Interviewer: The target is a HEAT repeat protein from Ruegeria, with this sequence: MATVDDLRNELTDYDGRDPSVLSEIAARHEDQPWFLSSLADLAPDEEAVVSEGATWIIKAMVEKGHDFMPQDVERLVVGLDEVTAWQAQLHICQSLVHMSVPQEVEPILKQWLNPLLDAPRPFVRAWATDALCRLCDKHSDRWNVLEQMSEDKAASVRSRVRNLMTEFGER

The starting minibinder is: NKEKKREREIKRLRRDFKMLVKFIKKLKEHKNGGMSEKEAESIRKLIKFLAERIVERLKELKQ

Co-folded model of the target and the binder:
Amino acid sequence: MATVDDLRNELTDYDGRDPSVLSEIAARHEDQPWFLSSLADLAPDEEAVVSEGATWIIKAMVEKGHDFMPQDVERLVVGLDEVTAWQAQLHICQSLVHMSVPQEVEPILKQWLNPLLDAPRPFVRAWATDALCRLCDKHSDRWNVLEQMSEDKAASVRSRVRNLMTEFGER
Amino acid sequence: NKEKKREREIKRLRRDFKMLVKFIKKLKEHKNGGMSEKEAESIRKLIKFLAERIVERLKELKQ
């Protein structure tokens, strides 16, 4: 049986650039009930390529429709302060739209996302905006975030904001 | 090997304790009006989750 340490060892083969090894790891384990839970435990790993790889696979799997269970979301959330690689942060932001986020963890996720609106990487800012807007219960809160980010210096951020404004409609 | 597996489990346990301490500190700041009750309840549930995981990880290390 694979352990979280066995999966960690597989992820150390990731070079930080070519995701083909990550696709192979996902293909080997995607049907195993332990896989997403182990990836959530590895998201805050101290080795950047392990953190980046684990979060990349989480994103790829939820985009395919795999269920990220509420207890897996809790596993991810308790380690978020230790997820410091910008690629891992990006992967988590892109994943949130595909997750069933329990209401009780939404405030902690919002607290984690808010500083990412000022991240140095435009893609992180753009996808943090997307994730934060989807977690807002009130449209007025969502719209405040969108108005704030509509004046971002990066075109990719402004483009994401316009798409979100179209999706969520007028104030 | 078995020693490296144990070392990684100890690191994960230390991370859990670190996060538990951080969350407990956040709850203490709640009394000063720094967060909503919804935020405080979220932190209490995560503290419970971490405490339970720490107990389970300690049991595994004793084996």

Designer: Every structure and outcome here is a computational prediction, not a measurement.

Interviewer: The first step is K26R. Lys26, on the binder's first helix, hydrogen-bonds to target Gln111. Would you expect this mutation to help engagement?

Designer: No, predicted engagement seems unaffected. Arg26 makes the same hydrogen bond, and binder Arg15 adds a salt bridge to target Glu82. Either basic side chain can apparently serve as the donor. The starting design remains the current lead.

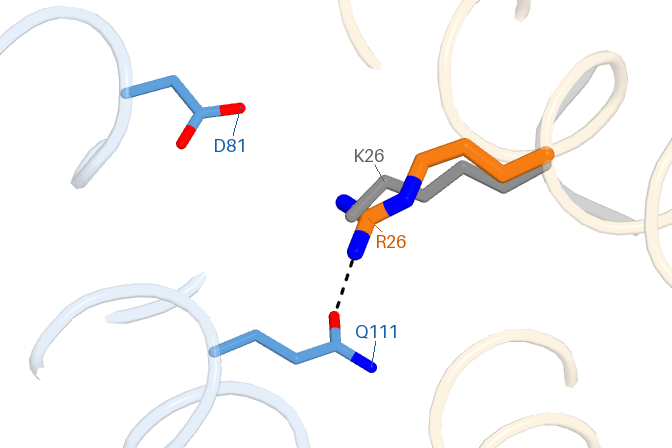
K26R beside target Asp81 and Gln111, with the old side chain gray, the new one orange and target residues blue. Only one of the repeated predictions is pictured each time, with dashes for its possible hydrogen bonds; some don't hold up in repeat predictions, and the text doesn't count them.

Interviewer: K26A shortens that same partner of target Gln111 to a methyl group. Does this variant bind more poorly than the current lead, or not?

Designer: Predicted binding is comparable. Ala26 has no lasting contact, while binder Arg15 gains a hydrogen bond to the backbone of target Pro44. The bond from position 26 looks dispensable. Lys26 stays.

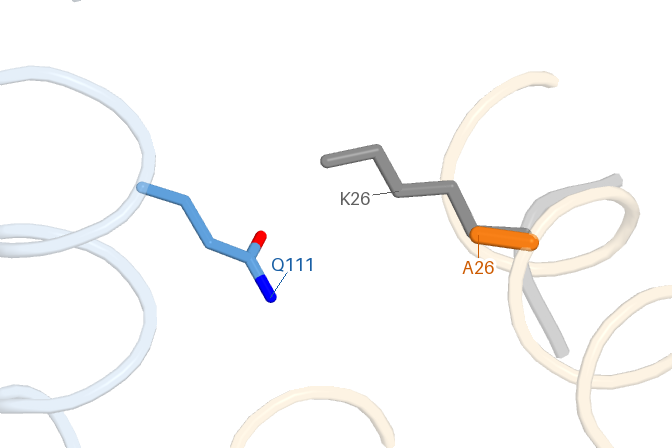
K26A beside target Gln111.

Interviewer: On the binder's second helix, Lys38 rests against target Pro107 and forms a salt bridge with target Asp137. Does K38M help or hurt?

Designer: Neither, in the prediction. Met38 gives up both contacts and only grazes target Gln103. The salt bridge may be worth little, as is common when water competes for the charges. The current lead is unchanged.

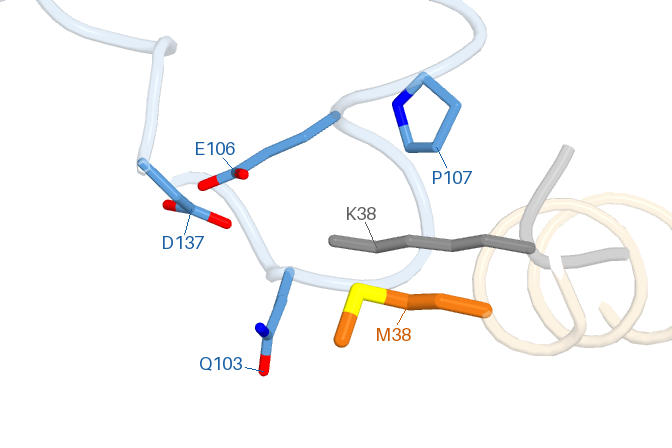
K38M with target Gln103, Glu106, Pro107 and Asp137.

Interviewer: Binder Arg53, also on the second helix, pairs with target Asp41 but lies near the positive target Arg75. Can R53F be regarded as beneficial?

Designer: No, it is predicted to be detrimental, so Arg53 stays. The variant cannot be placed reliably on the target, which leaves its contacts unknown. Phenylalanine cannot form a salt bridge, so I infer that pairing with Asp41 outweighs the nearby repulsion.

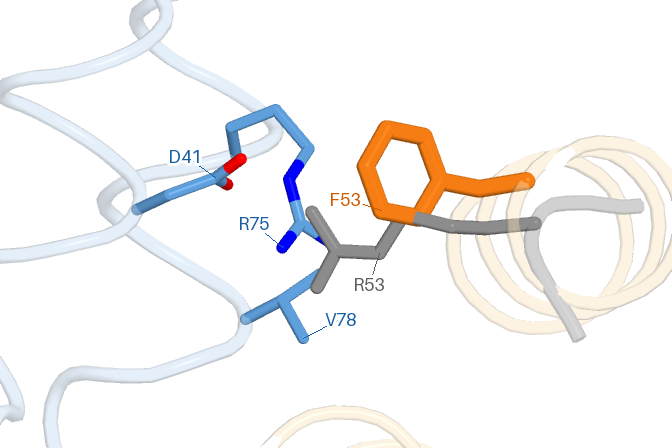
R53F with target Asp41, Arg75 and Val78.

Interviewer: Arg8, on the binder's first helix, touches target Asp5 and the target's own Arg8. True or false: R8N would outperform the current lead.

Designer: True, it is predicted to bind better. Binder Asn8 only brushes those two residues, so the likely benefit is relief from having two positive charges close together. The R8N variant becomes the current lead.

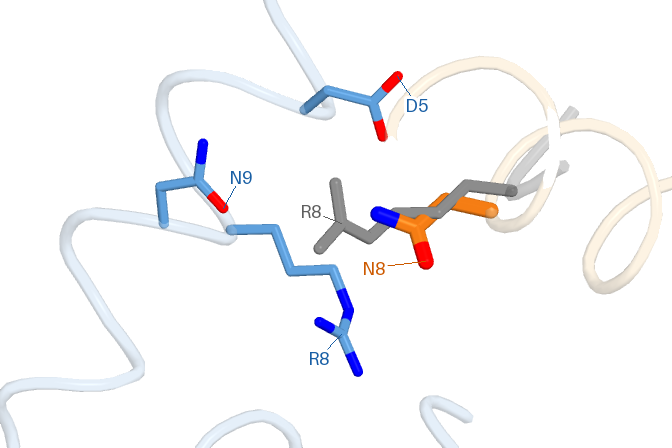
R8N with target Asp5, Arg8 and Asn9.

Interviewer: K38N/I43R/L46I alters the binder's second helix. Lys38 now pairs with target Glu106 and touches Pro107, Ile43 meets target Ile108, and Leu46 nestles against target Val77, Val78 and Ile108. Does binding get worse or better?

Designer: Most likely neither, though the modelled binder sits differently. Asn38 has no stable contact, Arg43 forms a salt bridge with target Glu74, and Ile46 lies against target Glu74, Arg75 and Val78. The new contacts may offset the lost ones. None of these mutations carries forward.

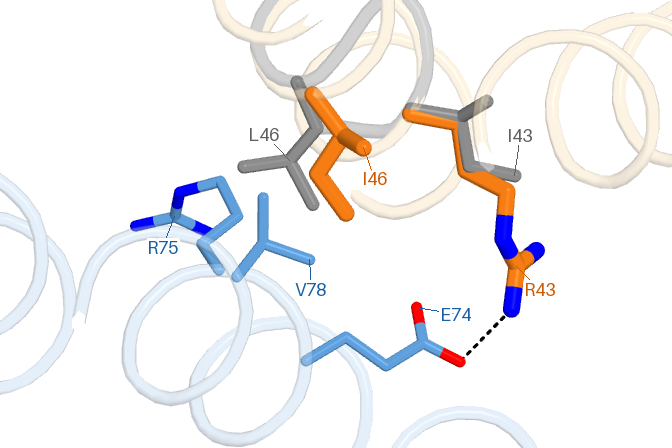
L46I and I43R with target Glu74, Arg75 and Val78, the old binder overlaid on the new pose.

Interviewer: L46M changes only the binder leucine lying against target Val77, Val78 and Ile108. Would you expect it to help?

Designer: No, computed engagement is about the same. Met46 keeps Val78 and Ile108 but loses Val77. Binder Met19 and Ser42 gain contacts with target Glu82 and Ile108, respectively, while binder Lys22 loses its salt bridge to target Asp81 and binder Ile43 leaves Ile108. Another hydrophobic side chain seems acceptable here, but Leu46 stays.

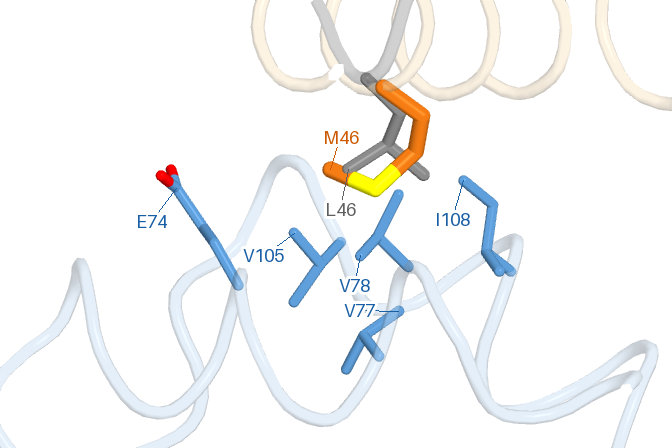
L46M with target Glu74, Val77, Val78, Val105 and Ile108.

Interviewer: One helical turn along, binder Leu50 touches target Val78. In your opinion, does L50I bind more poorly than the current lead, or not?

Designer: It does, according to the prediction, so Leu50 stays. Ile50 still touches Val78, and binder Phe23 joins it. However, binder Lys11 stops packing against target Glu46, and binder Met19 and Lys22 lose their contacts with target Asp81. Isoleucine branches nearer the backbone, which may shift how the helices sit.

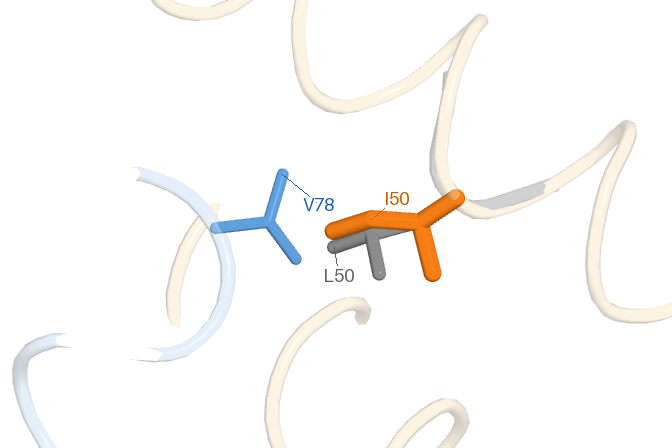
L50I beside target Val78.

Interviewer: Lys45, on the binder's second helix, lies against target Glu104 and forms a salt bridge with it. Does K45Y help or hurt?

Designer: It helps predicted binding, and joins R8N in the current lead. Tyr45 hydrogen-bonds to target Glu74 and contacts Glu74, Glu104 and Val105. The ring's broader coverage probably more than repays the lost salt bridge. Contacts along the first helix also rearrange, with binder Arg15 reaching the backbone of target Asp41 and binder Lys26 pairing with target Asp81.

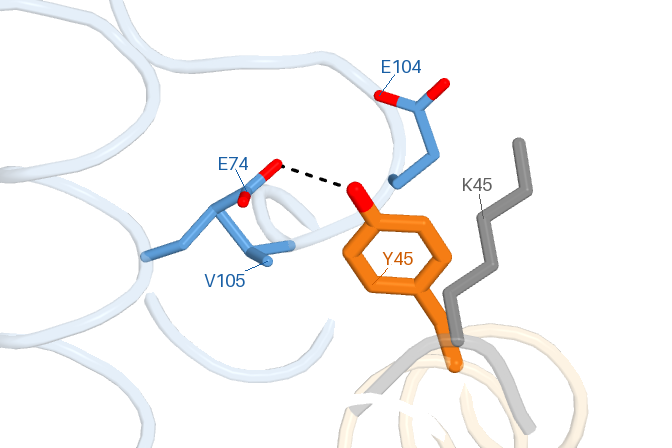
K45Y with target Glu74, Glu104 and Val105.

Interviewer: The next step is F23Y/Y45F/F49L. On the binder's first helix, Phe23 touches target Val78. On its second, Tyr45 has the contacts just described, and Phe49 covers target Glu74, Arg75 and Val78. Can this combination be regarded as beneficial?

Designer: No, it is computed to be detrimental and is dropped. Tyr23 hydrogen-bonds to the backbone of target Val78. Phe45 keeps its packing but lacks the bond to target Glu74, Leu49 misses target Arg75, and binder Leu46 loses target Val105. The missing hydroxyl or the missing ring could be responsible, but this step cannot separate the three mutations.

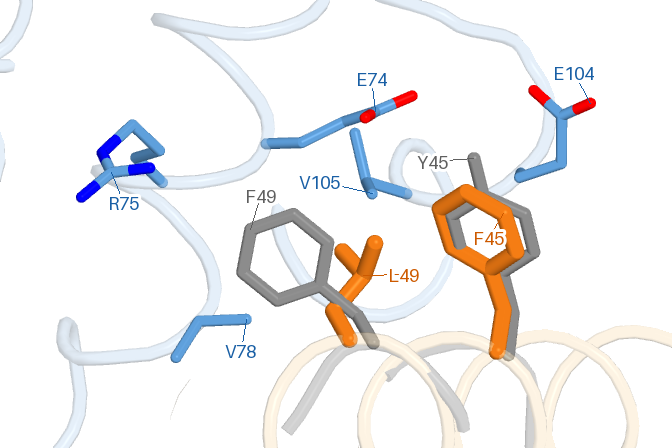
Y45F and F49L with target Glu74, Arg75, Val78, Glu104 and Val105.

Interviewer: Ser42, on the binder's second helix, hydrogen-bonds to the backbone of target Glu104 and touches target Pro107 and Ile108. True or false: S42A would outperform the current lead.

Designer: False, it is expected to underperform. Ala42 retains the packing, and binder Glu39 gains packing against target Gln111, but the backbone hydrogen bond is gone. That suggests the serine hydroxyl matters, even though alanine generally suits helices better. Ser42 stays.

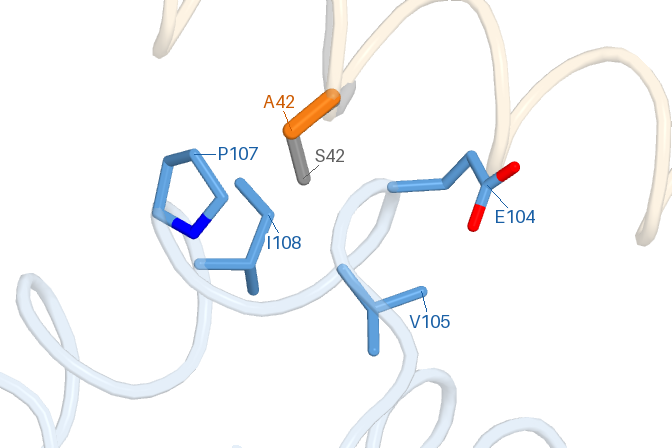
S42A with target Glu104, Val105, Pro107 and Ile108.

Interviewer: Arg15, on the binder's first helix, hydrogen-bonds to the backbone of target Asp41. Does binding get worse or better with R15K?

Designer: Most likely neither, by the prediction. Lys15 bonds to the backbone of target Pro44 instead and leans on target Glu82. A long, flexible, positive side chain seems to have a choice of partners here. Arg15 stays.

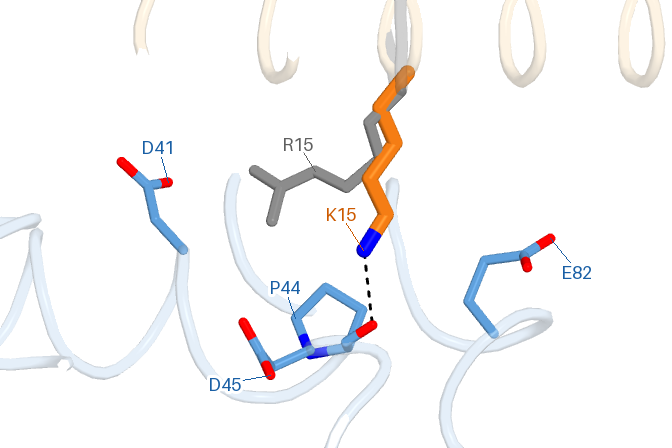
R15K with target Asp41, Pro44, Asp45 and Glu82.

Interviewer: K18R/M19A/N32E alters the binder's first helix. Lys18 forms a salt bridge with target Glu82, Met19 touches that same glutamate, and Asn32 has no regular partner on the target. Would you expect these mutations to help?

Designer: Yes, they are predicted to help, and all three enter the current lead. Arg18 keeps the salt bridge, Ala19 just skims target Val78, and Glu32 makes no lasting contact. Binder Lys11 and Arg15 gain packing against target Glu46 and Glu82, respectively.

Against that, binder Arg15 loses its bond to target Asp41, binder Lys22 and Lys26 lose salt bridges, and binder Glu9 approaches the similarly charged target Asp5. These contacts do not clearly explain the gain, and no single mutation can take the credit.

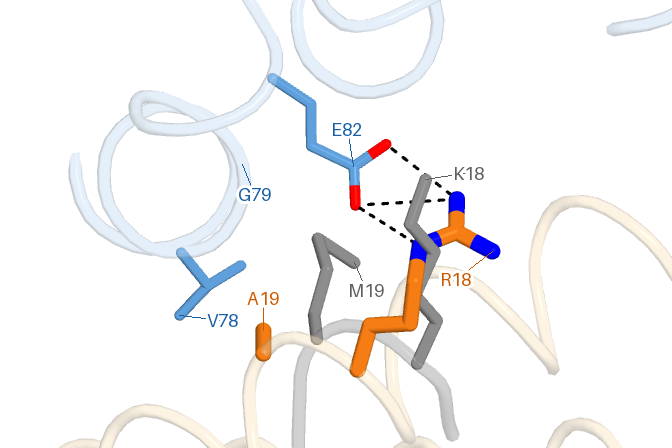
M19A and K18R with target Val78, Gly79 and Glu82.

Interviewer: Now F49L comes alone, replacing the binder ring that covers target Glu74, Arg75 and Val78. Does it bind more poorly than the current lead, or not?

Designer: It does, as modelled. Leu49 reaches only Glu74, and binder Arg15 loses its salt bridge to target Glu82. The broad ring probably spans this stretch of target helix better than leucine can, which may also account for part of the F23Y/Y45F/F49L result. Phe49 stays.

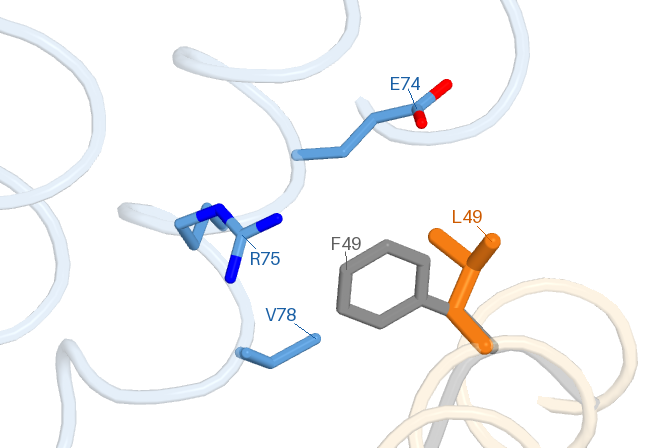
F49L with target Glu74, Arg75 and Val78.

Interviewer: Lys5, near the start of the binder's first helix, rests against target Asp5. Does K5R help or hurt?

Designer: Neither, as predicted. Arg5 keeps the same contact and charge, which likely explains the tie. Lys5 stays.

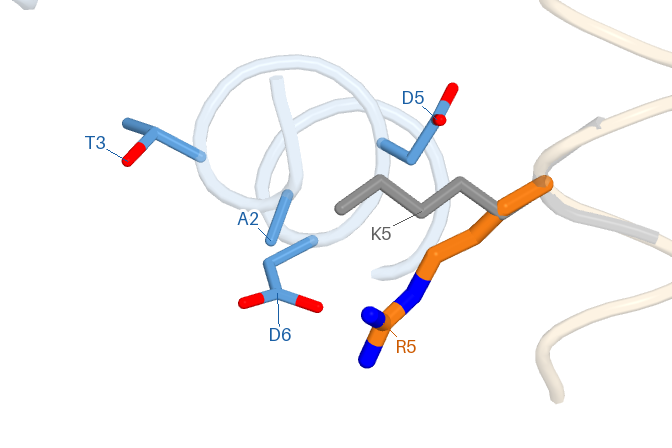
K5R with target Ala2, Thr3, Asp5 and Asp6.

Interviewer: Consider E9I/K38E/F49L. Glu9, on the binder's first helix, sits near target Asp5. Binder Lys38 touches target Pro107 and pairs with Asp137, while binder Phe49 covers target Glu74, Arg75 and Val78. Can this set be regarded as beneficial?

Designer: No, predicted binding is far worse, and the current lead stands. Ile9 has no persistent contact, Glu38 keeps target Pro107 but loses the salt bridge, and Leu49 misses target Arg75. Binder Arg15 trades its bonds to target Pro44 and Glu82 for one to Asp41, binder Lys22 pairs with Glu82, and binder Phe23 leaves target Ile108.

F49L probably contributes, since it is unfavorable alone. K38M suggests that merely losing the salt bridge is tolerable, but a negative charge near target Asp137 could cost more. Neither K38E nor E9I is isolated, so their shares are uncertain.

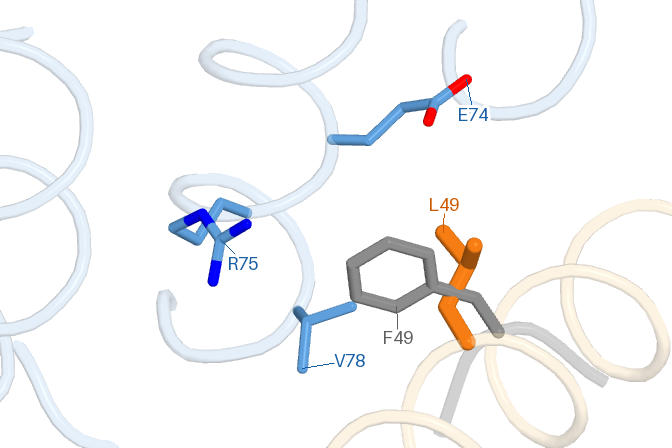
F49L with target Glu74, Arg75 and Val78.

Interviewer: Which design is best overall?

Designer: The one carrying R8N/K18R/M19A/N32E/K45Y. It is predicted to bind far better than the starting design, with a confidently modelled interface. Its sequence is: NKEKKRENEIKRLRRDFRALVKFIKKLKEHKEGGMSEKEAESIRYLIKFLAERIVERLKELKQ

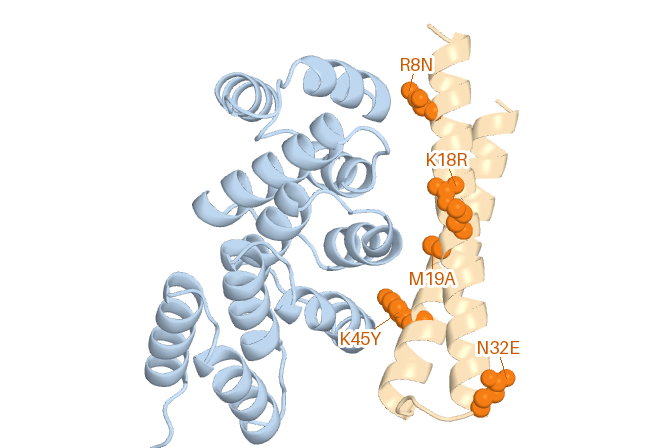
The whole final complex, with the target pale blue, the binder pale orange and side chains that differ from the start as orange spheres.

Interviewer: What does this target want from a binder?

Designer: The predictions favor a second helix that lays hydrophobic side chains, Ile43, Leu46, Phe49 and Leu50, across the patch formed by target Val77, Val78, Val105 and Ile108. They prefer a ring at binder position 49, a tyrosine at 45 reaching target Glu74, and a serine at 42 bonding to the backbone of target Glu104.

Around that patch, they favor positive side chains facing the target's acidic residues: binder Lys11 with Glu46, Arg12 with Asp5, Arg15 and Arg18 with Glu82, Lys22 with Asp81, and Arg53 and Arg57 with Asp41. Binder position 8 does better with neutral asparagine, which hydrogen-bonds to target Asp5 in the final model. Binder positions 5 and 15 accept either lysine or arginine, while 26 tolerates alanine, and 38 and 46 tolerate methionine.

On the binder, the predictions argue against arginine at 8 facing the target's Arg8, removing the hydroxyl at 42, leucine at 49, isoleucine at 50, and trading the charge at 53 for phenylalanine.